# Designing a nanobody against the Synaptotagmin-15B C2 domain

Our target is the C2 domain of human Synaptotagmin-15B: CLGRLWFSVEYEQEAERLLVGLIKAQHLQAPSETCSPLVKLYLLPDERRFLQSKTKRKTSNPQFDEHFIFQVSSKTITQRVLKFSVYHVDRQRKHQLLGQVLFPLKNETLVGDCRRVI

Our starting nanobody, numbered sequentially rather than by an antibody scheme: QVQLQESGGGLVQAGGSLRLSCTTSGLDLNKYIISWFRQAPGEEREFVGAIIPLANVTDYADSVKGRFTISRDNAKNTFYLQMNSLKTEDTAVYYCAATRYGGFIFGGSGYYWGQGTQVTVSS

Structure prediction before any mutation:
């Protein structure tokens, strides 16, 4: 078991906004030290723009409770994949990728809380 | 029941190209992500890239972006990893793997794995 990520996803059709709640993660493991995680959120296929959480220091079970907004047309949202890239920030402040969660927005309920287990 | 099998590995000169294949069976591609990983001797398994068939979206590790391309055949049961501009550091056993959407892609449990195919890049 490499970890779990809890998040919520909601799409506001009138405003054409994707609301993403980054709630918490559990059981994260860094390769050689106590984990200090942060999360980058991408809305694929766009690989350049991302939103970033705060870094949580020295915890394998971070409680983020952060919310993010992506502007996404209702006509294209079903072609998008929400990616959470979970990093450890090492003592040299370099980001080491711990894992990723990929959540396609096609055929999913876009209301309420989502739990994803790894 | 779920099976993945890689093929196409071999020896290639630096700067060359190679295409790997991953044939899948027993997968509902509306529910699974197909990923490529690699493992060099003495190193941990490294994510290379993924294709999300439901959305027809690909994603790549920074170390291979621009050089490697993942694609899918018209029959939709075979996935390819096209590797261009190969470097000696690309030498590894390459694995294809499948996991459900929302799974933690980087390594570990929750994947169906192929047997691996060796890629060796000589200088």

Every structure and outcome here comes from computation, and none has been measured in an experiment.

## 1. Binder positions 102 and 106

We begin with two CDR3 mutations, G to R at position 102 and F to W at position 106, and the pair underperforms in silico. In the starting design, our baseline, binder G102 makes a backbone hydrogen bond with target L102, while binder F106 rests on target L98 and G99. The variant has no reliable pose. Added bulk may crowd the target strand, but we cannot separate the two mutations.

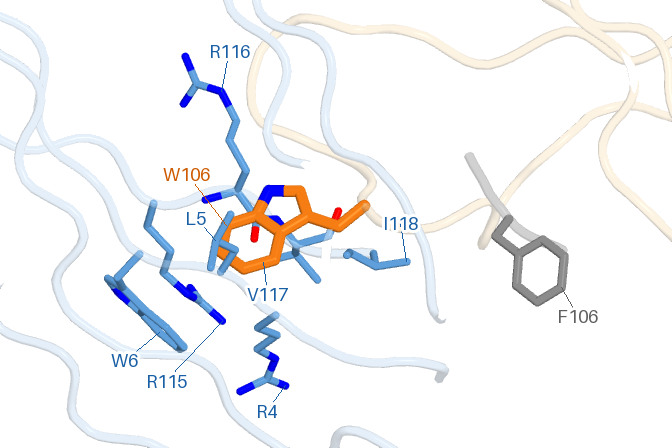
F to W at position 106, overlaid on the earlier pose near target R4, W6 and I118, with the old side chain gray, the new one orange and target residues blue. Only one of the repeated predictions is pictured each time, with dashes for its possible hydrogen bonds; the text goes by what most predictions agree on, which may be fewer bonds.

## 2. Binder position 99

Next, T to I at position 99 in CDR3 comes out behind in the prediction. The threonine has no steady contact with the target, yet with isoleucine the complex cannot be placed confidently. Contacts don't explain this; perhaps the threonine helps shape the loop.

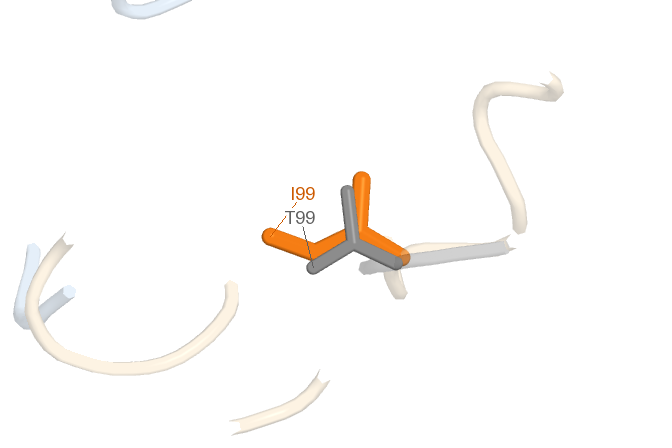
T to I at position 99, overlaid on the earlier pose, with no target residue near enough to draw.

## 3. Binder position 101

Y to L at position 101, also in CDR3, is predicted to bind worse. The tyrosine lies against target P104, and aromatic rings often pair well with proline. Leucine yields no dependable pose, so hydrophobicity alone seems insufficient here.

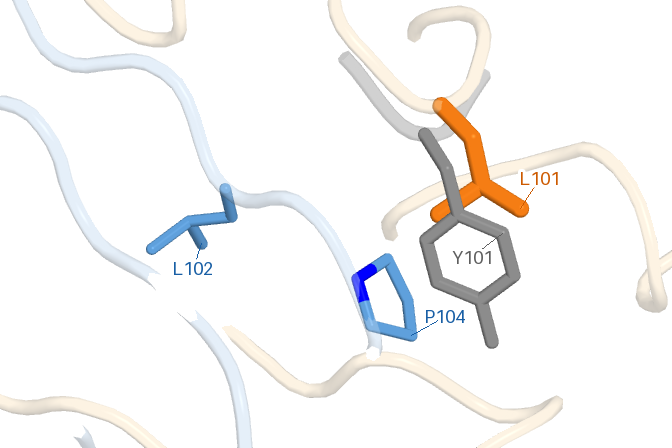
Y to L at position 101, with target L102 and P104.

## 4. Binder positions 52 and 107

Now take I to L at position 52 with G to A at position 107. Together they are computed to be unfavorable. Binder I52, in CDR2, meets a hydrophobic patch of target V81, L102 and P104, while G107, in CDR3, only grazes target L2. The variant's pose is uncertain, and either altered branching or a stiffer loop could be responsible.

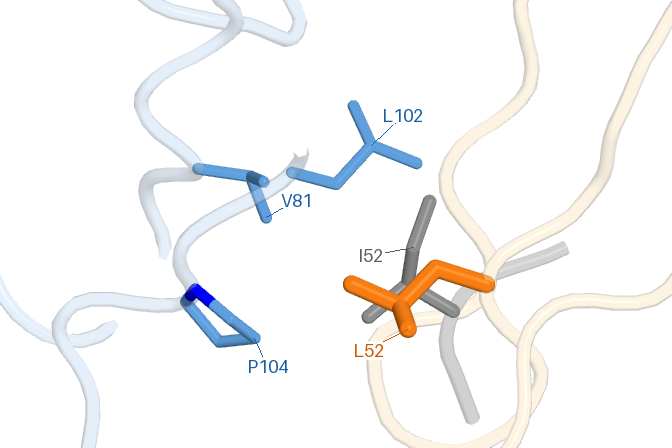
I to L at position 52, with target V81, L102 and P104.

## 5. Binder positions 52 and 109

Combining I to H at position 52 with S to T at position 109 underperforms in silico. No convincing pose emerges. A polar ring may suit that hydrophobic patch less than isoleucine does, though we cannot clear the mutation of CDR3's S109 just because the serine lacks a steady contact.

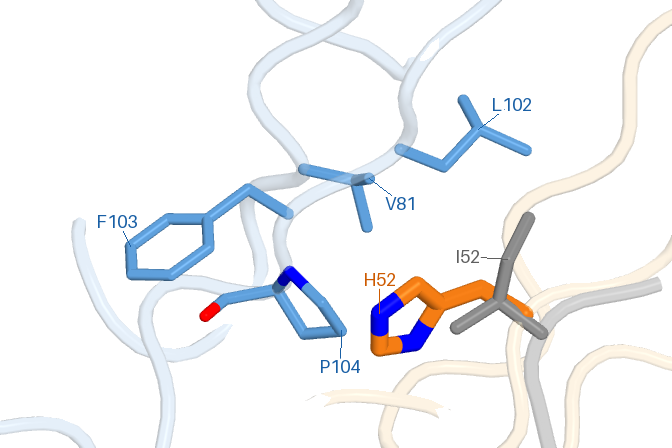
I to H at position 52, overlaid on the earlier pose, with target V81, L102, F103 and P104.

## 6. Binder position 103

With G to I at position 103, the design comes out behind in the prediction. This CDR3 glycine skims target Q100, V101 and L102, and isoleucine leaves the binding mode unresolved. The loop probably needs glycine's small size or backbone freedom.

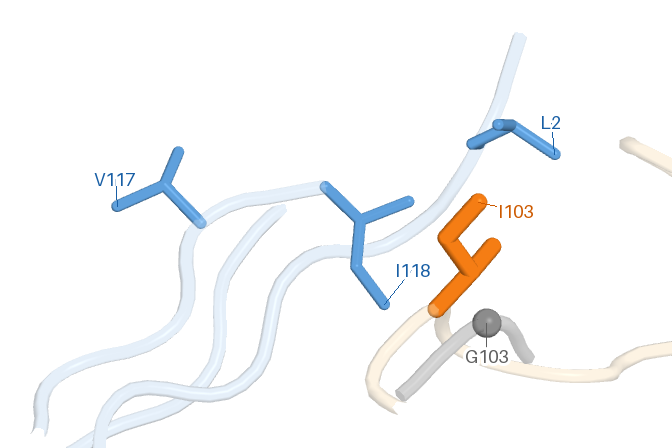
G to I at position 103, with target L2, V117 and I118.

## 7. Binder position 104

F to R at position 104 is computed to be unfavorable. This CDR3 phenylalanine nestles among target V86, G99, Q100, V101 and I118, and the arginine variant has no trustworthy pose. Burying a charge in such nonpolar surroundings is likely costly. Our baseline is still the starting design.

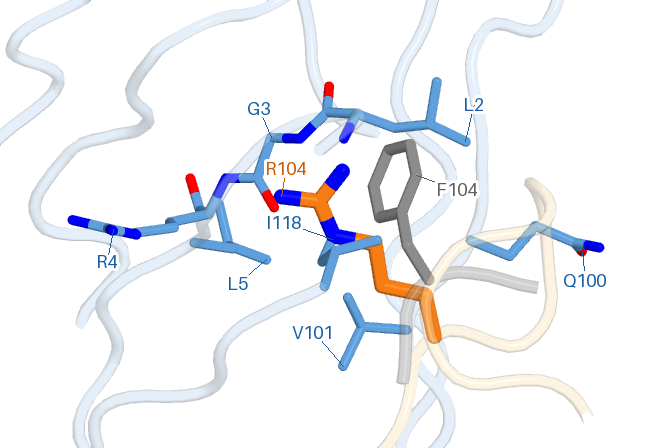
F to R at position 104, overlaid on the earlier pose, with target L2, Q100, V101 and I118.

## 8. Binder position 55

Over in CDR2, A to V at position 55 outperforms the baseline in silico by a wide margin. Alanine only brushes target V81, whereas valine leans on target K106. Remember that lysine has a long hydrocarbon stem, which the extra methyl groups may cover. Although binder I52 loses its packing against target L102, this becomes our baseline.

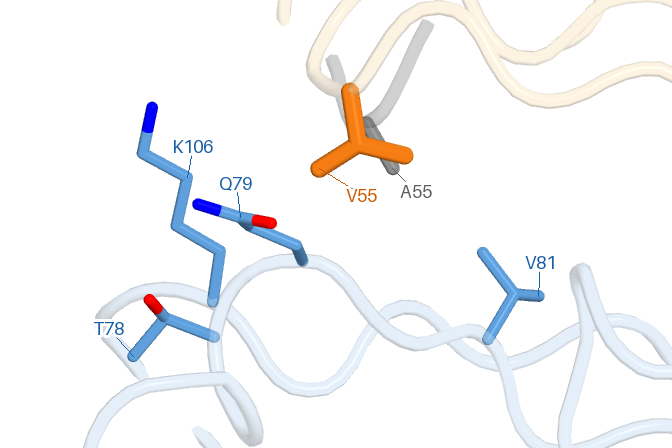
A to V at position 55, with target T78, Q79, V81 and K106.

## 9. Binder position 101

Y to V at position 101 is predicted to bind worse. Like tyrosine, valine touches target P104. Binder I52 gains packing on target V81 and L102, and binder L54 trades its packing on target K106 for a backbone hydrogen bond to it. These shifts don't clearly explain the outcome, and we keep tyrosine.

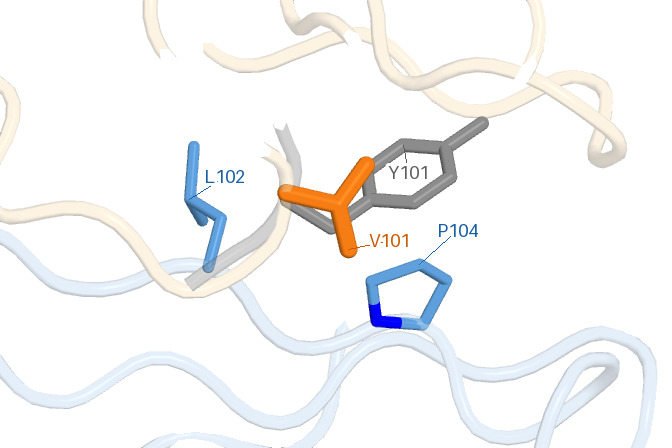
Y to V at position 101, with target L102 and P104.

## 10. Binder position 33

In CDR1, I to V at position 33 comes out about level in the prediction. Both residues reach target L102, so the extra carbon seems dispensable. Binder V57 also picks up target P45, but the baseline stays as it is.

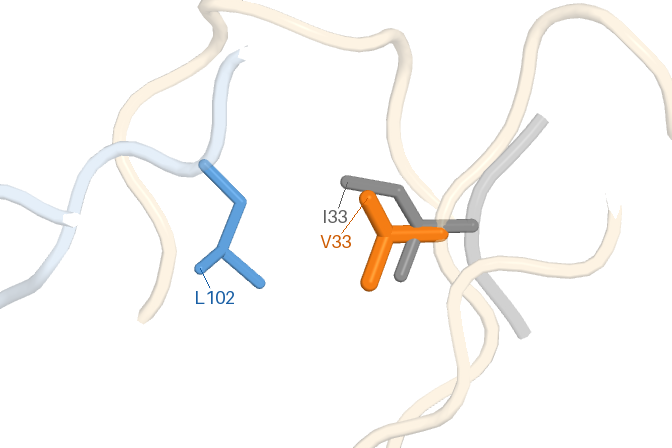
I to V at position 33, with target L102.

## 11. Binder position 52

I to F at position 52 underperforms heavily in silico. In this baseline the isoleucine only lightly touches target L102 and P104, so you might expect room for more. Yet phenylalanine gives no credible pose, which suggests that the space cannot take a rigid ring.

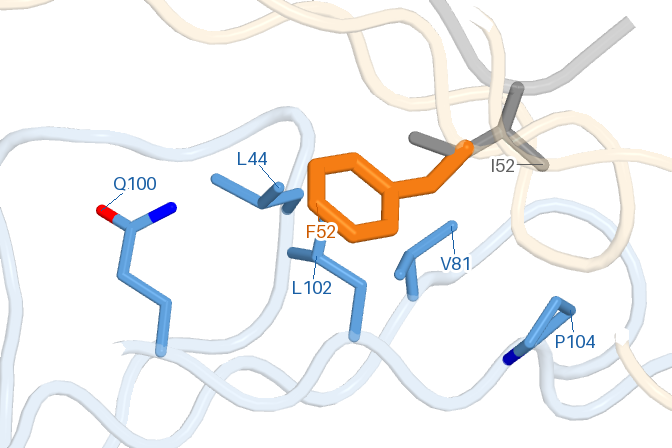
I to F at position 52, overlaid on the earlier pose, with target L44, V81, L102 and P104.

## 12. Binder position 106

F to S at position 106 is predicted to bind better. Phenylalanine sits on target L98 and G99, which serine hardly reaches. But look elsewhere: binder I52 gains packing on target V81, binder L54 on target P104, and binder F104 on target Q100. Removing the ring may let the other residues settle in. Serine joins the baseline.

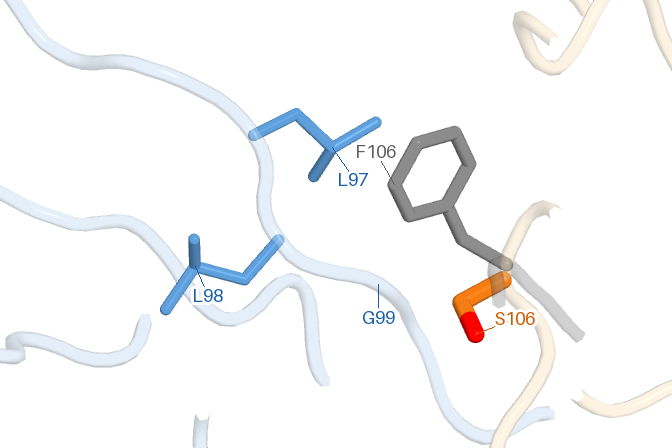
F to S at position 106, with target L97, L98 and G99.

## 13. Binder position 33

We return to I to V at position 33, which now comes out ahead in the prediction. Either side chain still meets target L102, so contacts don't account for the gain. The difference from trial 10 is binder S106, suggesting that this mutation's value depends on context. We carry it forward.

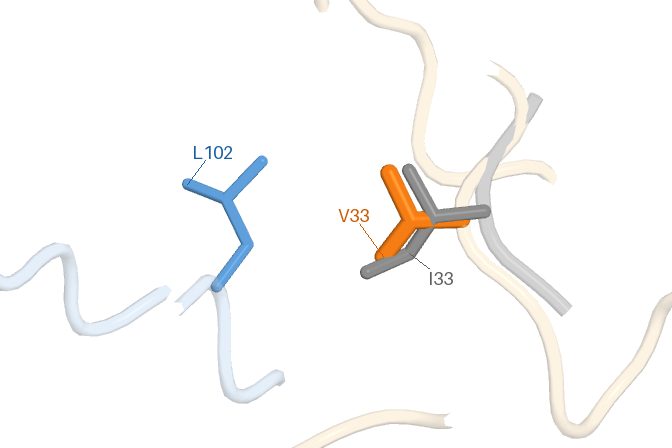
I to V at position 33, with target L102.

## 14. Binder positions 52 and 111

The pairing of I to V at position 52 and Y to D at position 111 is computed to be favorable. Isoleucine contacts target V81 and P104, and valine adds target L102, perhaps because it seats better. Position 111, in CDR3, has no steady target contact before or after. We cannot credit either mutation alone, and both enter the baseline.

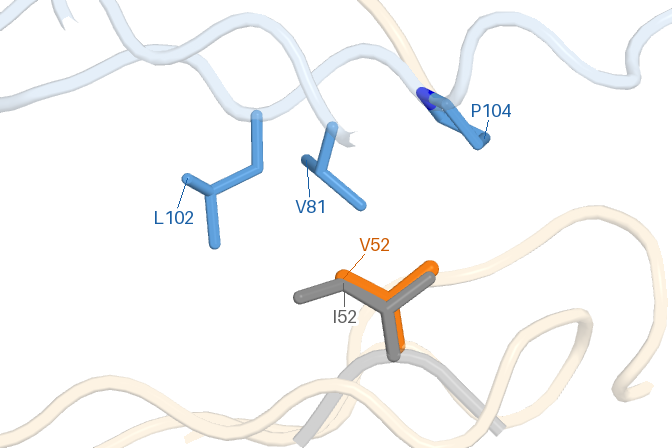
I to V at position 52, with target V81, L102 and P104.

## 15. Binder position 55

V to I at position 55 performs about the same in silico. Isoleucine keeps target K106 and extends to target Q79 and V81, so more contact need not mean a better design. Valine apparently supplies enough bulk, and it stays.

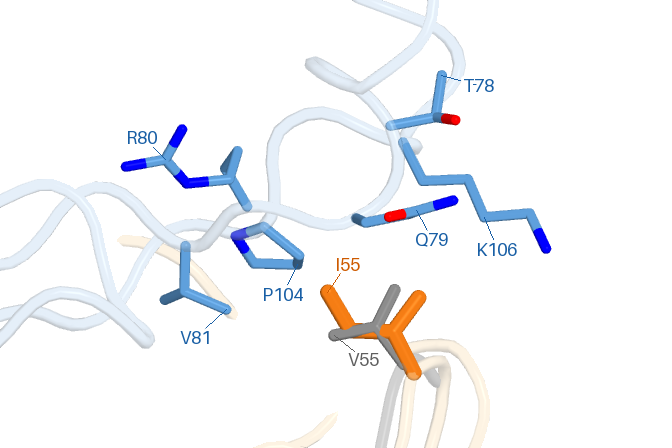
V to I at position 55, with target Q79, V81 and K106.

## 16. Binder position 101

On this baseline, Y to V at position 101 is computed to be roughly neutral. Valine touches target F103 as well as P104, but binder L54 loses target P104, and binder G102 loses its backbone hydrogen bond with target L102. Those effects may cancel. We retain tyrosine.

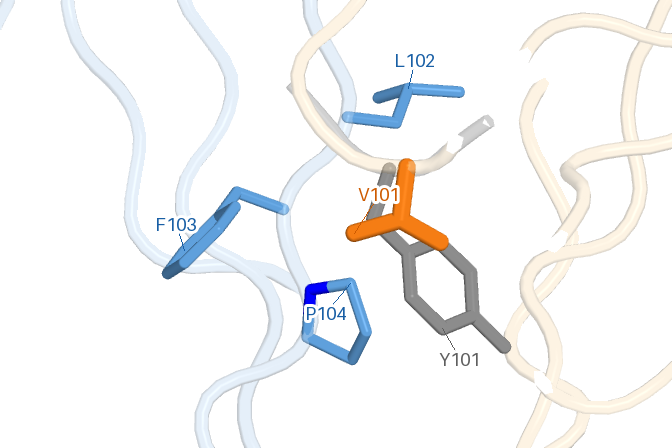
Y to V at position 101, with target L102, F103 and P104.

## What this target wants

The best design comes from trial 14 and carries V33, V52, V55, S106 and D111. It has a confidently modelled interface and is predicted to bind far better than the start.

Here is its sequence: QVQLQESGGGLVQAGGSLRLSCTTSGLDLNKYVISWFRQAPGEEREFVGAIVPLVNVTDYADSVKGRFTISRDNAKNTFYLQMNSLKTEDTAVYYCAATRYGGFISGGSGDYWGQGTQVTVSS

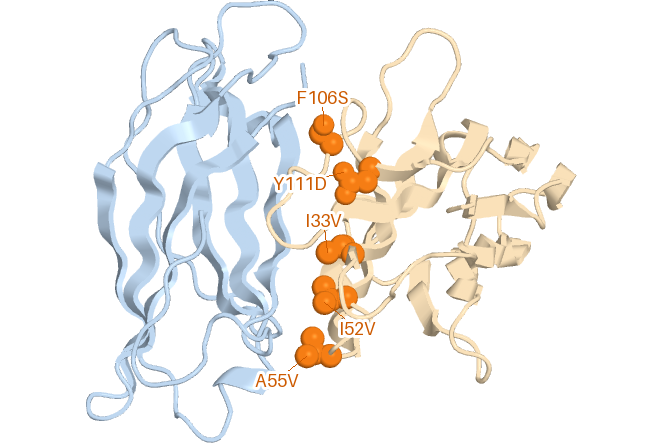
The final complex, with the target pale blue, the binder pale orange and side chains that differ from the start as orange spheres.

So what do the predictions favor? First, a close fit along the target strand from L98 to P104. Binder G102 and I105 make backbone hydrogen bonds with target L102 and Q100, respectively. Binder F104 fills a largely nonpolar site that includes target L28, V86 and L98, and framework F47 rests on target Q100. Glycine is preferred at binder 103, threonine at 99 and tyrosine at 101, though valine can match that tyrosine in one context.

Second, they favor modest aliphatic side chains. Binder V33 and V52 meet target L102, with V52 also reaching target V81 and P104. Binder L54 and a valine or isoleucine at 55 cover target K106, and binder V57 contacts target L44 and V81. Salt bridges from binder D59 to target K83 and binder K65 to target E47 persist, although no trial tests them.

Finally, the predictions argue against a bulky ring at binder 52, isoleucine at 103 and arginine at 104, and they prefer serine to phenylalanine at 106. On this surface, a snug fit appears to matter more than size.